Biochemist: What are we starting from, and how does it sit?

The target, a Corynebacterium restriction endonuclease subunit S, or possibly one domain of it: MPVVDSSIWQEFVIGDLFEVKTSRTYAVRELEEITVGDEETINYVVRTKFNNGIKYRVHNTNELVVCPAGTISFGAENSVFFYQDEDYVVGRDVAYVDTQHLSRKVCLFLTAVLNTLTNRYSYD

The starting nanobody, numbered sequentially rather than by an antibody scheme: QVQLVESGGGLVQAGGTLKLSCAASGSILSLNRMAWYRQAPGKQRELVASINSRGSTQYADSVKGRFTISKDNAENTLYLRMNSLKPEDTAVYYCKARYWYDRYTVVYWGQGTQVTVSS

This is the structural model for those sequences.
Amino acid sequence: MPVVDSSIWQEFVIGDLFEVKTSRTYAVRELEEITVGDEETINYVVRTKFNNGIKYRVHNTNELVVCPAGTISFGAENSVFFYQDEDYVVGRDVAYVDTQHLSRKVCLFLTAVLNTLTNRYSYD
Amino acid sequence: QVQLVESGGGLVQAGGTLKLSCAASGSILSLNRMAWYRQAPGKQRELVASINSRGSTQYADSVKGRFTISKDNAENTLYLRMNSLKPEDTAVYYCKARYWYDRYTVVYWGQGTQVTVSS
């Protein structure tokens, strides 16, 4: 029986306002950077603030546990939020906000809001 | 359990067009990624095209501009429209579906459909 517990939503702080999920994380040596186009590929998202969080593309082997497209990734330590238009695998300390049922436009707006709030909160 | 059934293969002249279909059945219709692969005689199975749940696509270099992958979520069907077919496209074409939970991934393959392109 699916149950939405509305009492949880009323007590969130800013950092807990959204459903945050984690996934299996991968170190660079567990992955193979793509060099030829004969295999399915996937983005490798890490803690960088550049390139939408993407380090490079890797072979998307059948064993990889992926984060779904349409979610917002962020590094746990430096909360820089990125909307991920494609599915991805994550490096150490990367989590995501589960926004799969929201439109792309809403996700982009939310991403901007999240980044603004984290910067502004640090000055108060 | 998910079953994948390909159809639409056949014999076609070079320069021709085919549309492959892959009907998915079973309990896993919110598939996260689907793909077409092909295997020519004496060669390894290779990626042709893939599409994720948001419609983002990848194509092998050898088919870019000629092939289009698409899906119909309401009918649980994956398509491959193949234009400007060449003899080199002759292969068995396989449908692949990948479904993942937070910690687990499951892969399903179809039985394949033969495409033969004559000169």

Structural biologist: It has no reliably predicted position on the target. Every structure and binding change here comes from a model's assessment of the interface, not from measurement.

Biochemist: Is the binder worse with R33K+R98S, in CDR1 and CDR3?

Structural biologist: Neither arginine has contacts we can assign. Yes, it is predicted to bind worse. It remains unplaced, so the structure offers no reason.

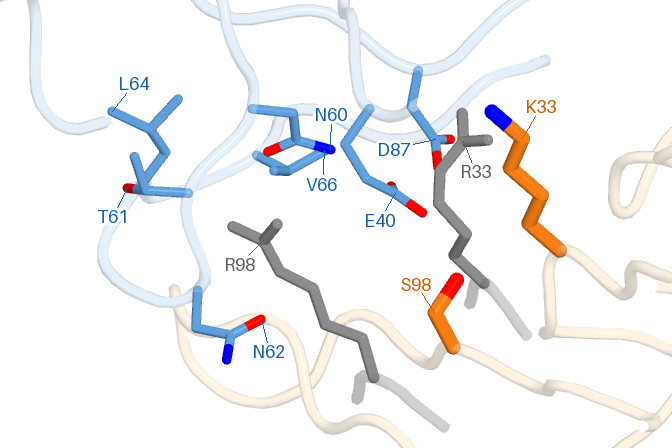
R33K+R98S near target Glu40 and Asn60, with old side chains gray, new ones orange and target residues blue. Only one of the repeated predictions is pictured each time, with dashes for its possible hydrogen bonds; only those that persist from model to model count as bonds in the text.

Biochemist: How would binding shift with R33N+Q58T, in CDR1 and CDR2?

Structural biologist: The old contacts are again unknown. Predicted binding weakens, with no pose to explain why. The start remains the current lead.

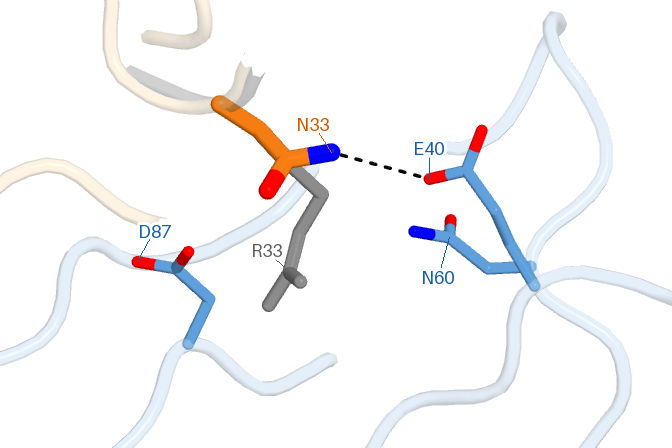
R33N near target Glu40 and Asp87.

Biochemist: Would Y104D+T105N, in CDR3, help or hurt?

Structural biologist: Neither old residue has a known partner. The pair is predicted to help and becomes the current lead. A pose emerges, with binder Asn105 hydrogen-bonding to the backbone of target Leu64, while binder Asp104 makes no consistent contact. The amide may anchor the loop, but the changes can't be credited separately.

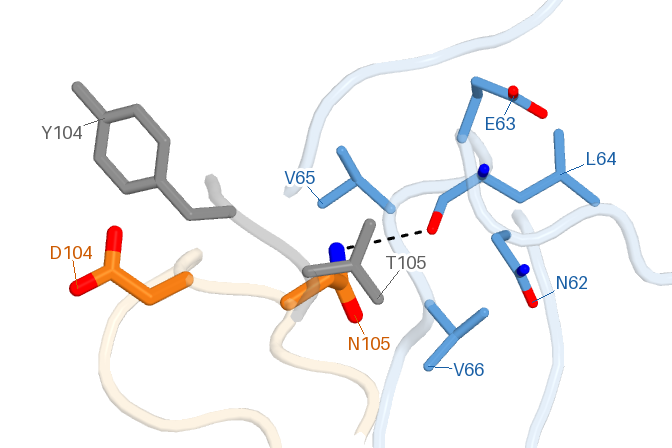
Y104D+T105N near target Leu64 and Val65.

Biochemist: How does R98K compare with that lead?

Structural biologist: Binder Arg98 hydrogen-bonds to target Asn60 and the Thr61 backbone. Lysine probably matches it in the model, so arginine stays. Lysine keeps those bonds and reaches the target's Leu64 backbone, apparently serving as a similar long donor.

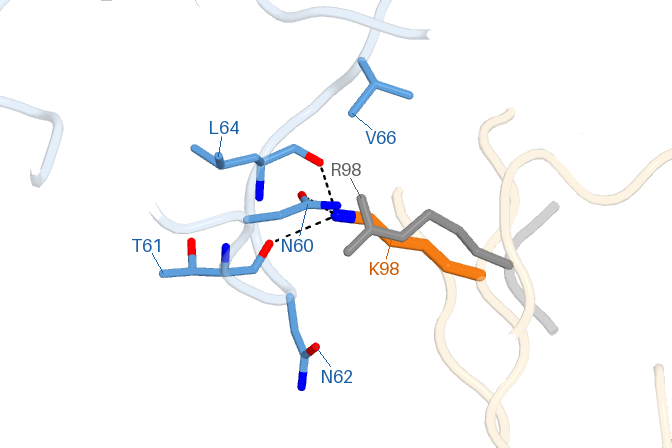
R98K near target Asn60, Thr61 and Leu64.

Biochemist: Is it a worse binder with R98Q?

Structural biologist: That replaces the same arginine, bonded to target Asn60 and Thr61. No, it is predicted to bind better, and takes the lead. Glutamine hydrogen-bonds to target Asn60 and Asn62, while binder Arg54 gains a bond to target Tyr83. A neutral amide can both donate and accept, which may suit those asparagines in this background.

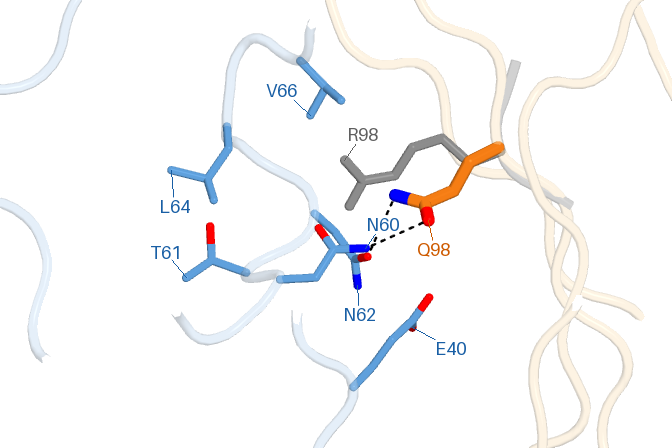
R98Q near target Asn60 and Asn62.

Biochemist: What happens to binding with R33N+K96R?

Structural biologist: Binder Arg33 forms salt bridges with target Glu40 and Asp87. Lys96, in CDR3, also pairs with target Glu40 and hydrogen-bonds to Asn62. Predicted binding weakens sharply, and the pose becomes uncertain. Losing Arg33's charge is a plausible cause, though the bulkier arginine at 96 could contribute.

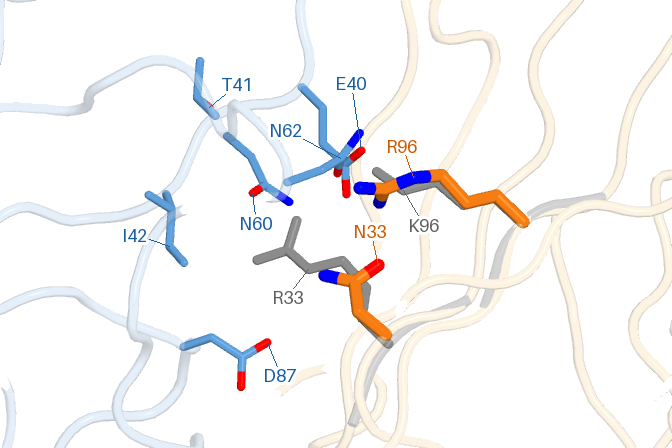
R33N+K96R overlaid on the lead's pose, near target Glu40 and Asp87.

Biochemist: Does S50E+Y59F, in CDR2, help or hurt?

Structural biologist: Binder Ser50 grazes target Glu40, and binder Tyr59 grazes target Gly37. The pair is predicted to hurt badly, leaving no dependable pose. A new carboxylate beside Glu40 could be repelled, although the lost tyrosine hydroxyl may matter too.

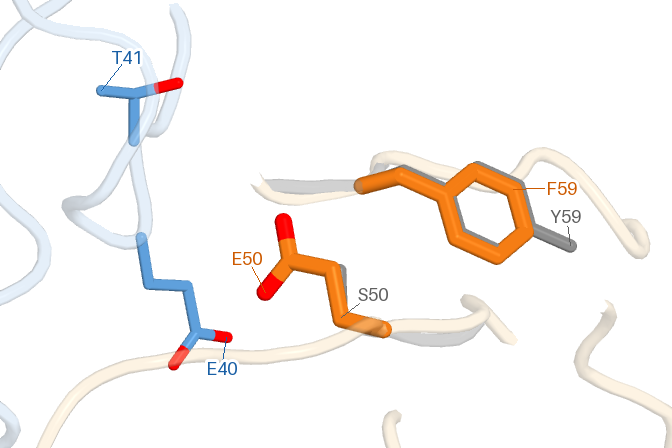
S50E+Y59F overlaid on the lead's pose, near target Glu40 and Thr41.

Biochemist: How do you rate R54G+Q58R, also in CDR2?

Structural biologist: Binder Arg54 rests on target Ala69 and Gly70, hydrogen-bonding to Tyr83 and the backbones of Gly70, Gln100 and Leu102. Binder Gln58 bonds to target Thr41. The candidate falls far below the lead in prediction and can't be placed. Glycine can't replace arginine's reach, and arginine at 58 may fit poorly.

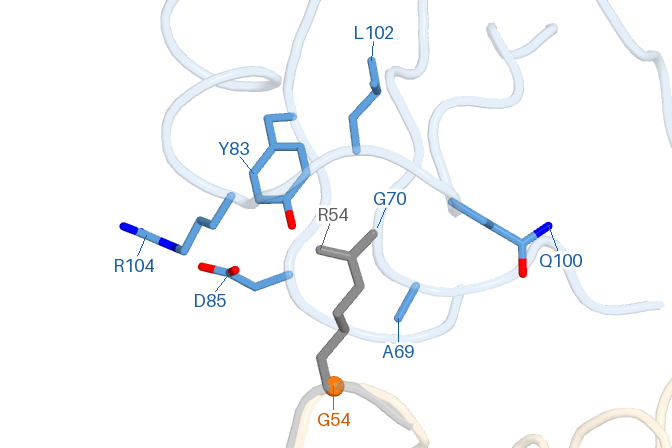
R54G overlaid on the lead's pose, near target Ala69, Gly70 and Tyr83.

Biochemist: Does Q98R+W100G, in CDR3, make it worse?

Structural biologist: Binder Gln98 bonds to target Asn60 and Asn62, and binder Trp100 lies against target Val66 and Asp87. Yes, it is predicted to bind far worse. The arginine bonds to target Asn60 and the Leu64 backbone, but glycine has no lasting contact. Binder Tyr101 settles against target Val66 and Pro68, while binder Arg103 leaves target Ser23. Perhaps the tyrosine can't compensate for the missing tryptophan ring.

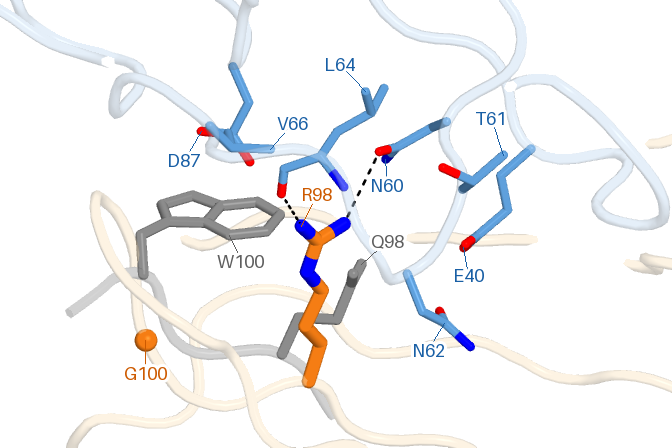
Q98R+W100G near target Asn60, Val66 and Asp87.

Biochemist: How would W100M alone shift binding?

Structural biologist: It replaces that ring against target Val66 and Asp87. Binding is expected to weaken greatly, and the pose is lost. A slender methionine may leave too little packing there in this design.

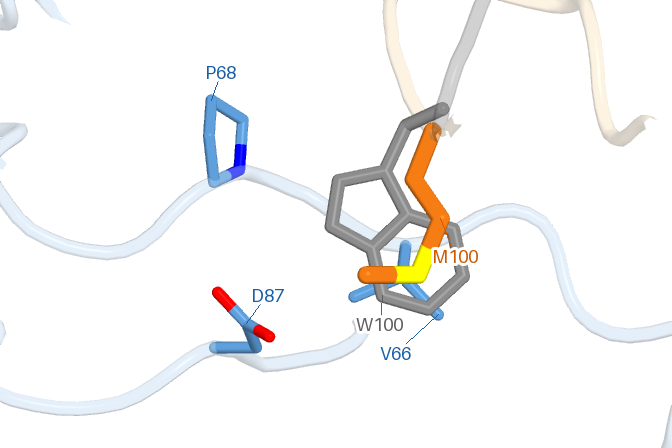
W100M near target Val66, Pro68 and Asp87.

Biochemist: Would R103S+N105T, in CDR3, help or hurt?

Structural biologist: Binder Arg103 leans on target Ser23, and binder Asn105 bonds to the backbones of target Asn62 and Leu64. The prediction is that it hurts greatly, with no trustworthy placement. Both replacements may be too short to reach those partners.

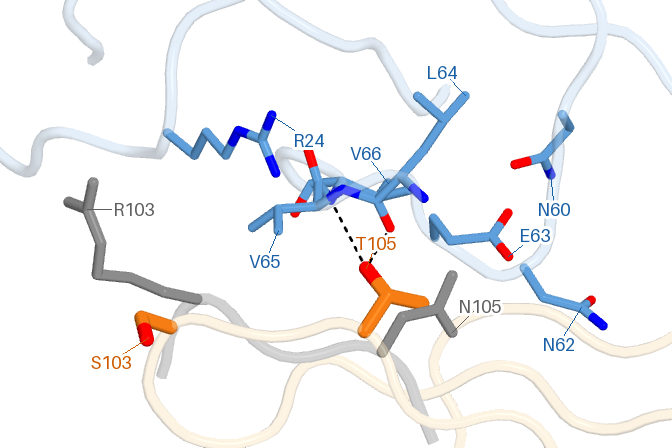
R103S+N105T near target Arg24, Asn62 and Leu64.

Biochemist: Evaluate N52V+K96Y against the current lead.

Structural biologist: Binder Asn52, in CDR2, bonds to the backbone of target Asp85, and binder Lys96 holds target Glu40 and Asn62. The candidate underperforms heavily in the model, without a settled pose. Valine's side chain can't hydrogen-bond and tyrosine lacks the positive charge, so either could be responsible.

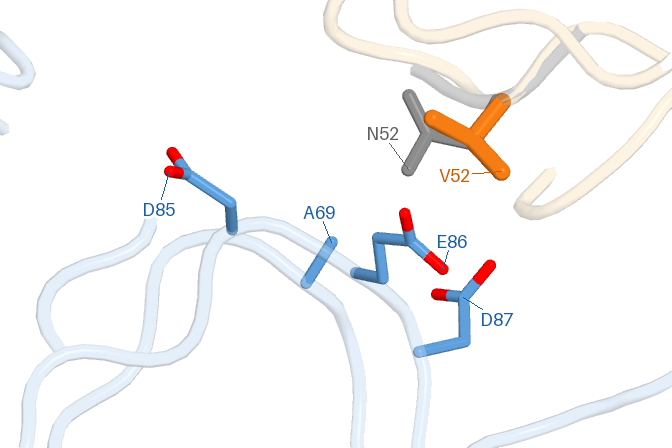
N52V overlaid on the lead's pose, near target Asp85 and Asp87.

Biochemist: Is it worse with R33G+Y59S?

Structural biologist: Binder Arg33 bridges target Glu40 and Asp87, while binder Tyr59 only brushes target Gly37. Yes, predicted binding is much worse, and the placement is uncertain. The lost salt bridges seem the likelier cause, though the tyrosine could support the nanobody's fold.

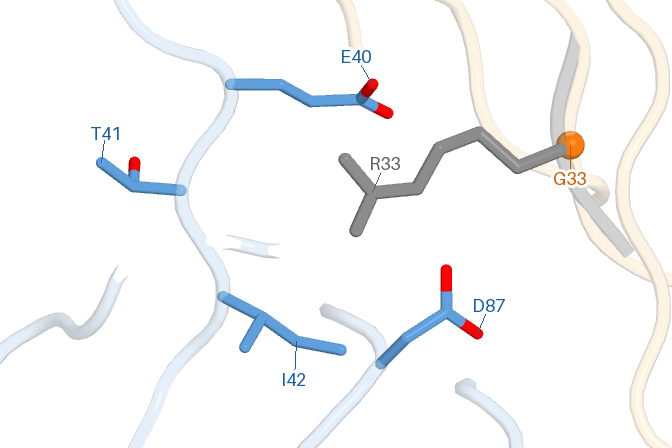
R33G overlaid on the lead's pose, near target Glu40 and Asp87.

Biochemist: Which way does binding move with N32I+W100M?

Structural biologist: Binder Asn32, in CDR1, skims target Pro68, Asp87 and Gln100, and binder Trp100 covers target Val66 and Asp87. Predicted binding strengthens, making this the current lead. Ile32 now packs against Val66 and Asp87, while Met100 lightly contacts target Val66, Cys67, Pro68 and Tyr96. Since W100M alone fares badly, isoleucine makes the difference, probably by taking over tryptophan's packing.

Elsewhere, binder Asn52 gains a bond to target Asp87, and binder Arg103 leaves target Ser23. Binder Asn105 trades its old bonds for packing on target Val65 and a bond to the Val66 backbone.

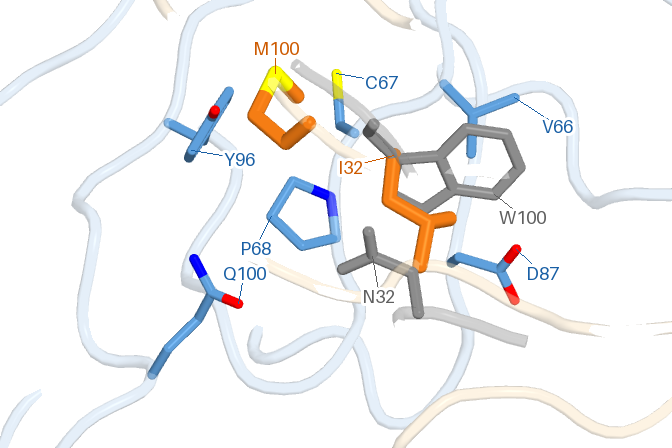
N32I+W100M near target Val66, Pro68 and Asp87.

Biochemist: Does M100I+D104V, in CDR3, help or hurt?

Structural biologist: Binder Met100 has those light contacts around target Pro68, and binder Asp104 grazes target Val65. It is predicted to hurt severely, and no clear pose remains. Such slight contacts don't explain that, though these branched side chains might reshape the loop.

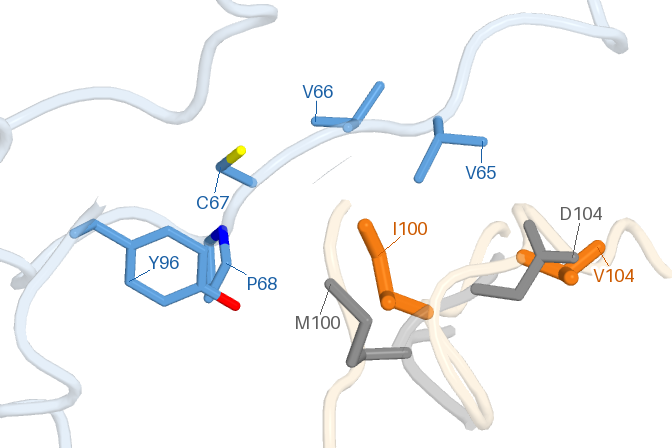
M100I+D104V overlaid on the lead's pose, near target Val65 and Pro68.

Biochemist: How does Q98R compare in this background?

Structural biologist: Binder Gln98 now bonds only to target Asn60. Arginine outperforms it in the model and joins the current lead. It keeps that bond, reaches the target's Thr61 and Leu64 backbones, and packs on Val66. Glutamine is favored alongside Asn32 and Trp100, so the preference seems to depend on the neighboring binder residues.

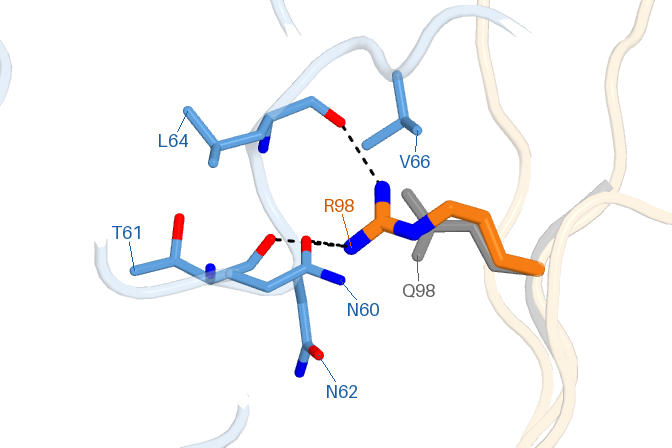
Q98R near target Asn60, Thr61, Leu64 and Val66.

Biochemist: Is the binder worse after R33N+S50P?

Structural biologist: Binder Arg33 still pairs with target Glu40 and Asp87, and binder Ser50 just reaches Glu40. Yes, it is predicted to bind far worse, in a shifted pose. Asn33 manages only a hydrogen bond to Asp87, and Pro50 still grazes Glu40. Binder Ile32 and Asn52 lose target Asp87, and binder Ser56 loses its bond to target Glu86. The missing charge may loosen this patch, or proline may distort the binder's strand.

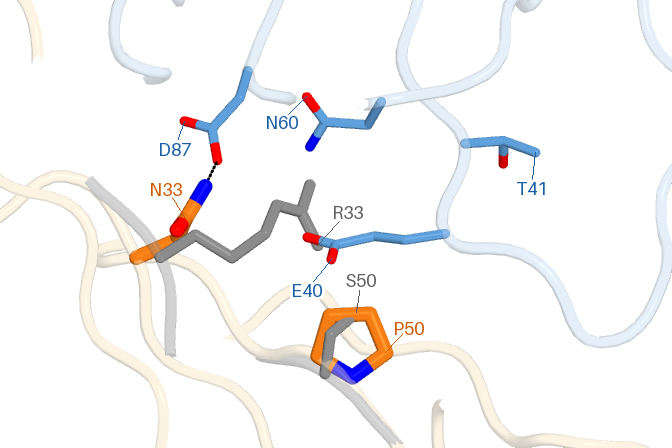
R33N+S50P near target Glu40 and Asp87.

Biochemist: How would binding shift with S50K?

Structural biologist: It replaces the serine at the edge of target Glu40. Predicted binding drops steeply, and the model can't place the binder. Candidates carrying either charge here fare badly, suggesting a shortage of room, with binder Arg33 and Lys96 already around Glu40.

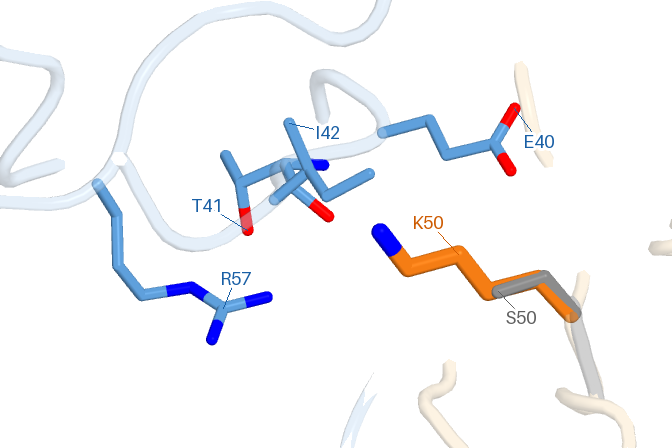
S50K overlaid on the lead's pose, near target Glu40 and Arg57.

Biochemist: Which design is best overall?

Structural biologist: The one carrying N32I+W100M+Y104D+T105N, with the original Arg98 restored. It is predicted to bind far better than the start, with a confident interface.

Its sequence: QVQLVESGGGLVQAGGTLKLSCAASGSILSLIRMAWYRQAPGKQRELVASINSRGSTQYADSVKGRFTISKDNAENTLYLRMNSLKPEDTAVYYCKARYMYDRDNVVYWGQGTQVTVSS

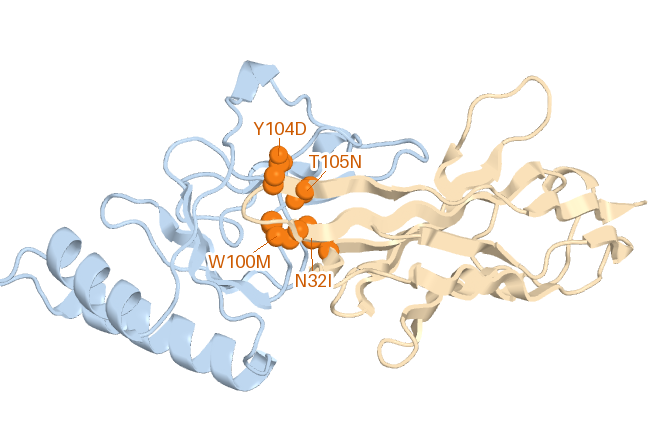
The final complex, with the target pale blue, the binder pale orange and side chains that differ from the start as orange spheres.

Biochemist: So what does this target want from a binder?

Structural biologist: The predictions favor positive side chains at its acidic patch: binder Arg33 between target Glu40 and Asp87, and binder Lys96 on Glu40. Neutral hydrogen-bonding residues surround them, with binder Tyr37 on target Glu40, Asn52 on Asp87, Ser56 on Glu86, and Gln58 on the Glu39 and Thr41 backbones.

Along the target's loop from Asn60 to Ala69, they favor donors to the exposed backbone, here binder Arg98 and Asn105, plus nonpolar cover. Binder Ile32 supplies that cover at target Val66, and Met100 at Pro68. At the edges, binder Arg54 rests on target Ala69 and Arg103 bonds to target Thr22.

They disfavor losing Arg33's charge, enlarging Ser50, or shrinking Trp100 without replacement packing such as Ile32. Much of this rests on paired changes, and the best choice at binder position 98 varies with its surroundings.